User: The target is a YlxR domain-containing protein from Actinomycetes, possibly just one domain of it: MTKSADARPGKARERTCIGCRKRSSPADLLRMTVSGGPGSLTVLPDPDRRAPGRGAHLHPATECFDLAVRRKAFPRAFKVPGPLDVTGLREYVAQRDM
The starting minibinder is: QLYFNKLSEEEGIKLLKEYFGYEYWSKFEQKIYDKVFKKVVKEAKKNNLSLEEVYKLREKEYQKYYKKYGDKFEPPNDDEDEFYEEYFKNQ

Folding the sequences together gives this model.
Amino acid sequence: MTKSADARPGKARERTCIGCRKRSSPADLLRMTVSGGPGSLTVLPDPDRRAPGRGAHLHPATECFDLAVRRKAFPRAFKVPGPLDVTGLREYVAQRDM
Amino acid sequence: QLYFNKLSEEEGIKLLKEYFGYEYWSKFEQKIYDKVFKKVVKEAKKNNLSLEEVYKLREKEYQKYYKKYGDKFEPPNDDEDEFYEEYFKNQ
């Protein structure tokens, strides 16, 4: 059971992909969150949309991941000082992009 | 939710700046976010726009700036979406 609302496709508010800047249904996007503390922050995939805290969204495509890295979108999306470790997220996205 | 109740356009812009923190966005980008918010609020009031229409108008405005400035201008994050939702829900 989802935390606050029934997150069925088509009823959830669209979100912006921080990579390509296009809005899409949350069903088509990967929610991501940040874990860790100062100087050791990691961006984690949150495919079940259950992790607490501030989230951001990304199409699970390598093109969108690379755009977000190039534009330094992750620290801005999470309002944290950089740098952020995105290596696990990169691997996760690469597997979904296949 | 209660923080955004019955705010003027200028009060909304002030809270947007405080809510999102300046250090992660350039003053250049902050000016653009302010201009877009102000235009969307004005048009939404004039034409009684729904929230979905508000987001559509906001996206149309941001596309102009993405074209003009390319990588110098970044999209708003999820917090801005939630800010718009709270602002317009309470109007």
């Amino acid at each position: 059971m989802t935390k606050s609302a029934d997150a069925r496709p088509g009823k959830a508010r669209e979100r912006t992909c921080i990579g390509c800047r296009k809005r899409s249904s949350p069903a088509d996007l990967l929610r991501m969150t940040v874990s860790g503390g100062p100087g050791s922050l990691t961006v984690l995939p949150d495919p079940d949309r259950r992790a607490p805290g501030r989230g951001a969204h990304l199409h699970p495509a390598t093109e969108c991941f690379d755009l977000a890295v190039r534009r330094k979108a992750f620290p801005r999306a999470f309002k944290v000082p950089g740098p952020l470790d995105v290596t696990g997220l990169r691997e996760y996205v690469a597997q979904r992009d296949m | 939710q209660l923080y955004f109740n019955k705010l003027s356009e200028e009060e909304g812009i002030k809270l947007l700046k405080e809510y999102f923190g300046y250090e992660y966005w350039s003053k250049f980008e902050q000016k653009i976010y302010d201009k877009v918010f102000k235009k969307v609020v004005k048009e939404a009031k004039k034409n009684n726009l729904s929230l979905e229409e508000v987001y559509k108008l906001r996206e149309k405005e941001y596309q102009k700036y993405y074209k003009k400035y390319g990588d110098k201008f970044e999209p708003p994050n999820d917090d801005e979406d939630e800010f718009y939702e709270e602002y317009f829900k309470n109007q």
What does the site look like?

Advisor: It is rich in positive charge. The target presents Arg15, Arg21, Lys22, Arg23 and His57 on strands, Arg70, Arg71, Arg76 and Ala77 on helices, and Arg13, Arg54 and Lys79 on loops. Every structure and binding effect here is computed, not measured.

User: The starting binder has no reliable pose. What does Trp25Tyr do?

Advisor: The modelled interaction gets stronger. Tyr25, in a binder loop, rests against target Arg76 and hydrogen-bonds to its backbone. The smaller ring with a hydroxyl may fit that spot better. This design becomes the baseline.

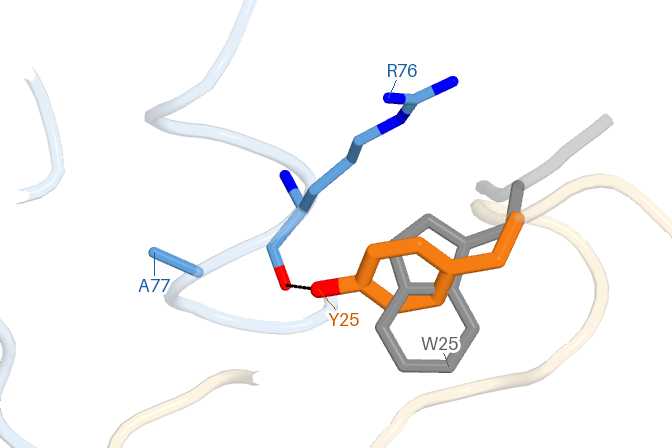
Trp25Tyr beside target Arg76 and Ala77, with the old side chain gray, the new one orange and target residues blue. Dashes in these pictures mark polar contacts in a single prediction; the text counts only contacts that most of the models share.

User: What about Tyr19Lys + Glu53Asp?

Advisor: The pair ranks higher and is carried forward. Position 19, in helix 1, loses its backbone hydrogen bond to target Lys79, and position 53, in helix 3, has no lasting contact either way. Elsewhere, binder Glu52 gains a salt bridge to target Lys11 and binder Tyr55 meets target Arg13, while some other contacts go. Any benefit looks indirect, and neither swap can be singled out.

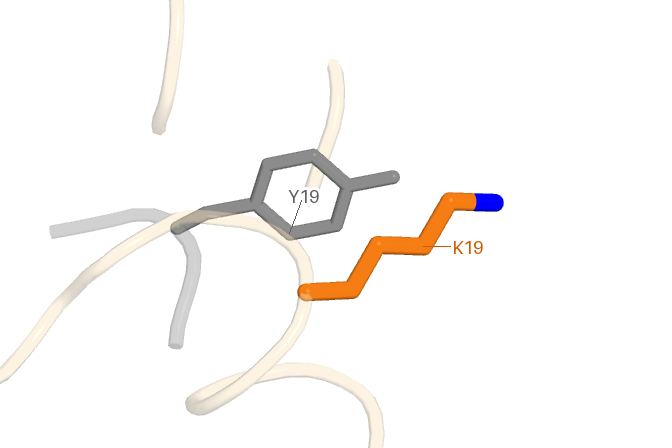
Tyr19Lys, with the old binder overlaid on the new pose and no target residue near enough to draw.

User: And Glu59Leu?

Advisor: It is predicted to bind much more weakly. Glu59, in helix 3, lies against target Arg23, and with leucine no dependable pose emerges. A purely hydrophobic side chain may suit this polar patch poorly.

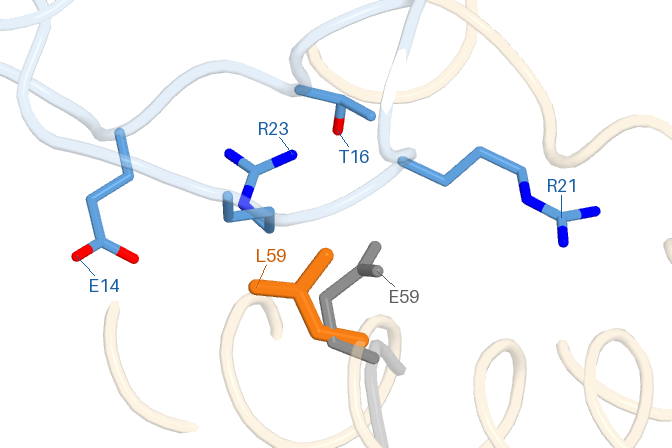
Glu59Leu overlaid on the earlier pose, near target Arg21 and Arg23.

User: How does Tyr55Trp fare?

Advisor: It ranks about level, so the baseline stays. Tyr55, in helix 3, packs against and hydrogen-bonds to target Arg13, which tryptophan only grazes. Binder Glu52 also loses its salt bridge, so these contacts seem dispensable here.

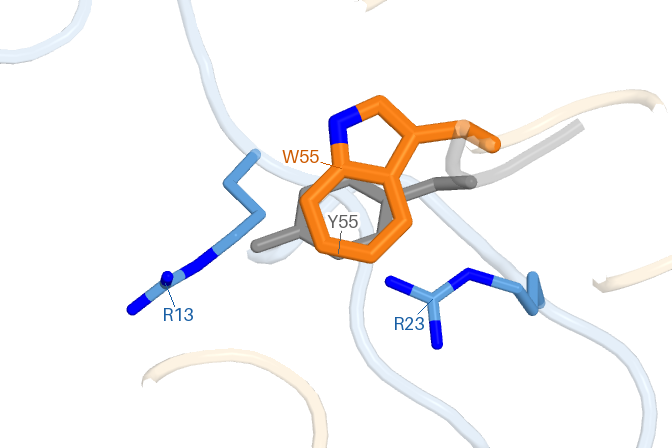
Tyr55Trp with target Arg13 and Arg23.

User: What happens with Glu74Phe + Asp81His?

Advisor: Together they are computed to be unfavorable. At loop position 74, phenylalanine keeps touching target Arg76 and adds Ala73, but gives up a salt bridge to Arg71. In helix 4, His81 merely leans on target Arg23, where aspartate paired with both Arg15 and Arg23. New salt bridges elsewhere apparently fail to compensate, though either swap could be responsible.

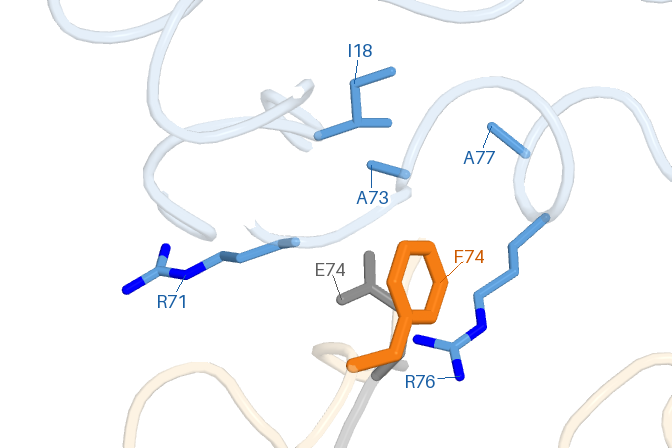
Glu74Phe among target Arg71, Ala73 and Arg76.

User: What about Tyr66Glu?

Advisor: The modelled interaction gets far weaker. Tyr66, in helix 3, lies against target Arg21, and glutamate leaves the pose unresolved. An aromatic face can support an arginine in a way that opposite charge alone may not.

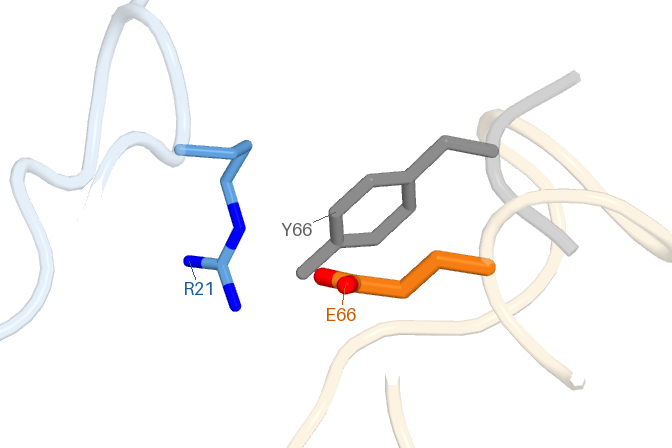
Tyr66Glu next to target Arg21.

User: And Asp71Glu + Asp78Gln + Glu85Gln?

Advisor: This design ranks far lower. In the baseline, loop residue Asp71 forms a salt bridge with target Arg70, while in helix 4 Asp78 hydrogen-bonds to target His57 and Glu85 pairs with target Arg13. The variant has no trustworthy pose. Removing two negative charges opposite a basic surface is a plausible cause, but no swap is isolated.

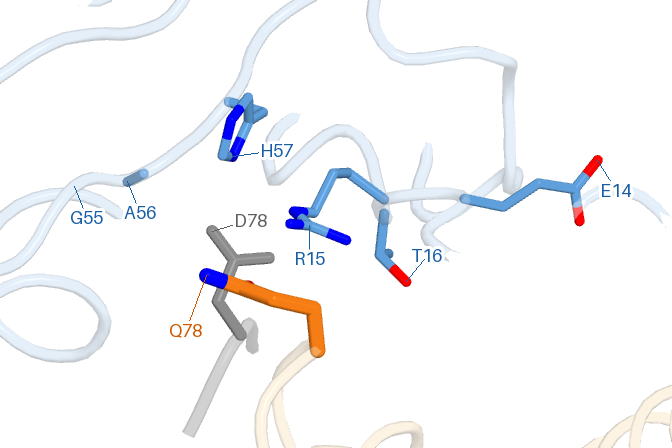
Asp78Gln near target Arg15, Thr16 and His57.

User: What does Gly21Ala do?

Advisor: It is predicted to weaken binding sharply. Binder Gly21 only brushes target Lys79, yet alanine leaves no convincing pose. The contacts don't explain this; the loop may need a backbone shape that glycine adopts more easily.

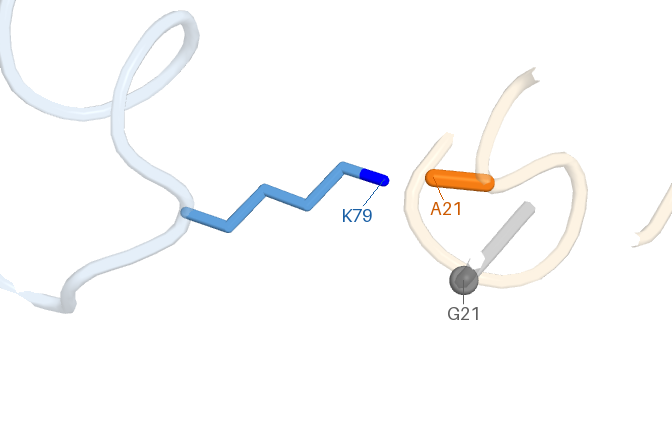
Gly21Ala overlaid on the earlier pose, beside target Lys79.

User: How about Glu59Gln?

Advisor: This swap is computed to be favorable and joins the baseline. Gln59 still lies against target Arg23 and adds a hydrogen bond to the backbone of target Arg21. Its amide can donate a hydrogen bond, which neither charged glutamate nor leucine can, and that probably accounts for the difference.

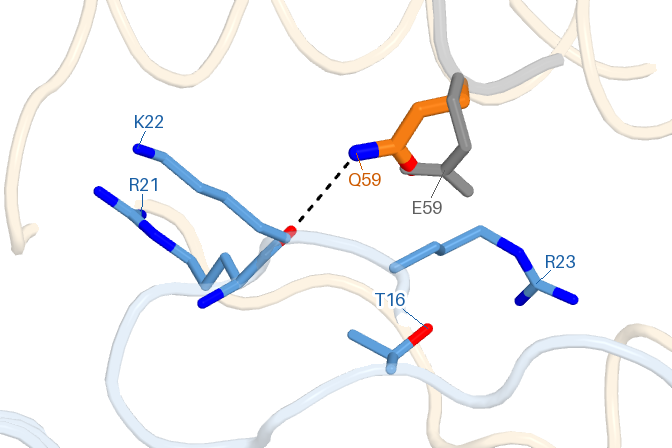
Glu59Gln with target Arg21, Lys22 and Arg23.

User: And Tyr33His?

Advisor: The design ranks much lower. Tyr33, in helix 2, has no persistent target contact in this baseline, but histidine leaves the pose uncertain. Direct contacts offer no explanation, though the larger ring may support the binder's fold.

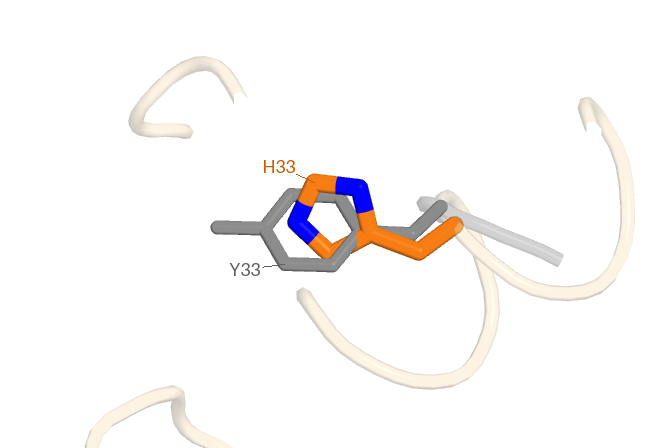
Tyr33His, with no target residue near enough to draw.

User: What about Phe20Tyr + Tyr24Asn?

Advisor: Predicted binding is far weaker. Position 20, in helix 1, keeps its backbone hydrogen bond to target Lys79. Loop residue Tyr24 covers target Pro75, Arg76, Lys79 and Val80 and bonds to the Val80 backbone, whereas asparagine just skims Lys79. Losing that broad surface is the likelier cause, although the swaps come together.

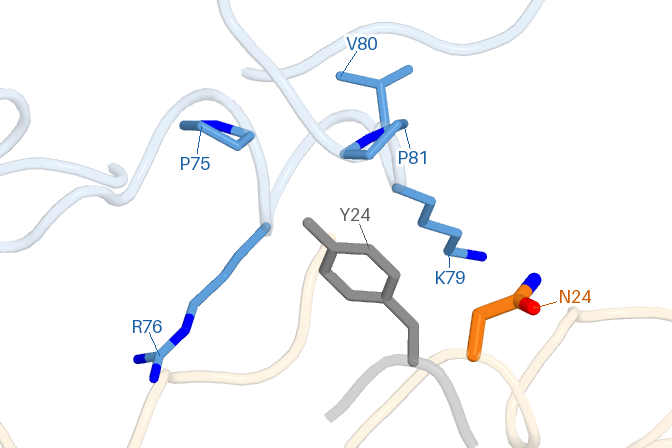
Tyr24Asn near target Pro75, Arg76, Lys79 and Val80.

User: What comes of Glu74Leu + Asp78Glu + Glu82Asp?

Advisor: The design is predicted to bind more tightly and becomes the baseline. Leu74 trades the salt bridge with target Arg71 for packing against it and stays on Arg76. Glu78 leaves target Arg15, Thr16 and Arg23 and hydrogen-bonds to His57. Asp82, in helix 4, pairs with target Arg13, where glutamate had no stable partner. Binder Asp71 also picks up target Arg71, and binder Tyr33 now bonds to target Arg76. This design alone cannot divide the credit.

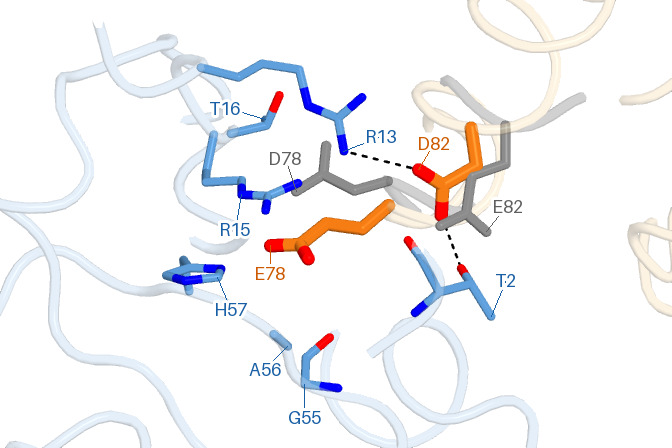
Asp78Glu and Glu82Asp with target Arg13, Arg15, Thr16 and His57.

User: And Lys89Tyr?

Advisor: It is computed to be strongly unfavorable. Lys89, in helix 4, holds no steady contact with the target, yet with tyrosine the pose becomes unreliable. The contacts leave this unexplained.

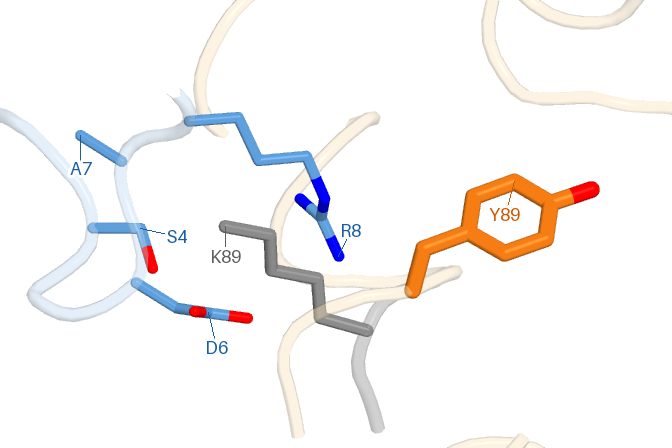
Lys89Tyr overlaid on the earlier pose, near target Ser4, Asp6, Ala7 and Arg8.

User: What does the reversal Leu74Glu do?

Advisor: The modelled interaction weakens greatly. Leu74 nestles against target Arg71 and Arg76. Glutamate forms salt bridges with target Arg21 and Arg71, but the pose shifts and binder Asn77 loses touch with target Lys79. This isolates leucine's advantage in this baseline, perhaps from packing along the arginines' hydrocarbon stems.

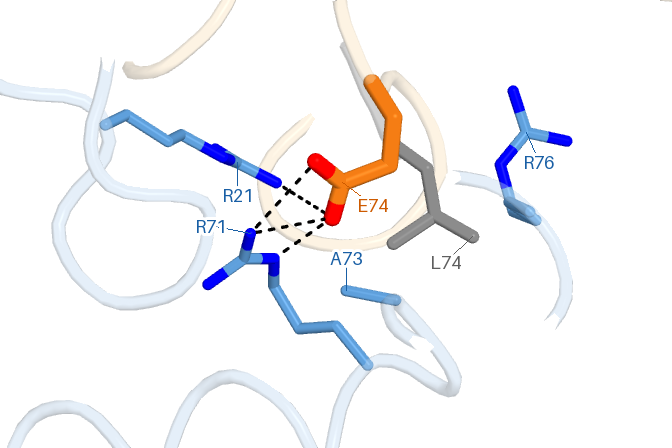
Leu74Glu among target Arg21, Arg71 and Arg76.

User: How does Gln59Ala + Asn77Gln fare?

Advisor: It ranks far below the baseline. Ala59 loses the hydrogen bond to target Arg21 and hardly reaches Arg23. Loop residue Asn77 bonds to the backbone of target Ala77 and packs against Ala77 and Lys79, while the longer glutamine makes only glancing contacts. The binder shifts, and its Tyr24, Tyr25 and Tyr33 all lose target Arg76. Both swaps remove a hydrogen bond, so either may contribute.

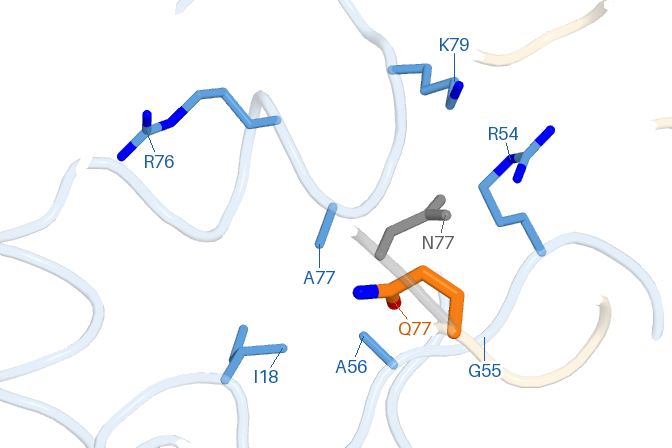
Asn77Gln near target Ile18, Gly55, Ala56, Ala77 and Lys79.

User: And the reversal Glu78Asp?

Advisor: It is predicted to weaken binding. Aspartate keeps the hydrogen bond to target His57 but packs against Arg15 instead. Binder Tyr24, Tyr55 and Asn77 each lose a contact, though others appear. Glutamate's extra length may let it reach the histidine without disturbing the rest of the interface.

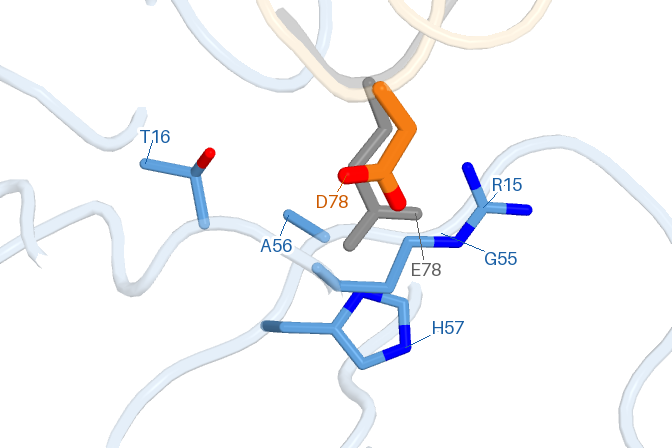
Glu78Asp with target Arg15, Thr16 and His57.

User: What about Asp71Ser + Asn77Trp + Asp82Leu?

Advisor: The modelled interaction is much weaker. Ser71 gives up salt bridges to target Arg70 and Arg71 and only brushes Val80. Trp77 loses target Ala77 and Lys79, and Leu82 loses target Arg13. The pose moves, breaking the backbone bonds from binder Phe20 and Gly21 to target Lys79. Several polar anchors vanish at once, so their separate shares are unknown.

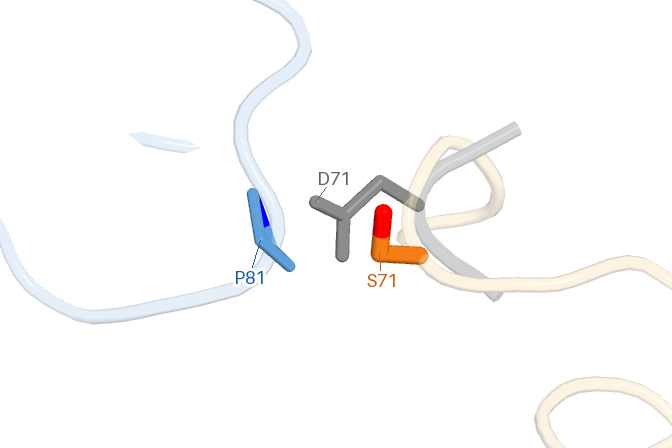
Asp71Ser near target Pro81, with the old binder overlaid on the new pose.

User: Which design is best overall?

Advisor: The one carrying Trp25Tyr + Tyr19Lys + Glu53Asp + Glu59Gln + Glu74Leu + Asp78Glu + Glu82Asp. It ranks far above the start and has a confidently predicted interface.
Its sequence is: QLYFNKLSEEEGIKLLKEKFGYEYYSKFEQKIYDKVFKKVVKEAKKNNLSLEDVYKLRQKEYQKYYKKYGDKFLPPNEDEDDFYEEYFKNQ

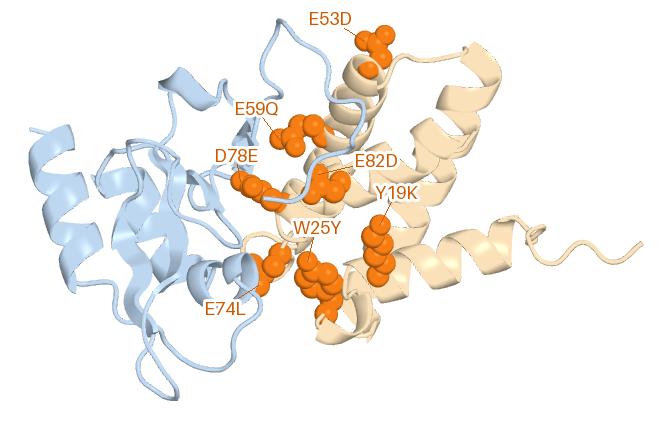
The final complex, with the target pale blue, the binder pale orange and side chains that differ from the start as orange spheres.

User: What does this target want from a binder?

Advisor: The predictions favor acidic side chains facing its basic surface. Binder Asp71 pairs with target Arg70 and Arg71, Asp79 with target Arg54 and Lys79, Asp81 with target Arg23, and Asp82 and Glu85 with target Arg13, although none is tested alone.

They also favor packing against those long side chains: binder Tyr24 and Tyr25 on target Arg76 and Lys79, Tyr66 on target Arg21, and Leu74 on target Arg71 and Arg76. Hydrogen bonds complete the fit, from binder Gln59 and Asn77 to the target backbone and from Glu78 to target His57.

The predictions argue against stripping acidic groups, shrinking Tyr24, putting leucine at 59 or aspartate at 78, and replacing Gly21, Tyr33 or Lys89 just because they seem to touch little. Nor do they favor negative charge everywhere: at binder positions 59, 66 and 74, glutamate ranks below glutamine, tyrosine and leucine, respectively.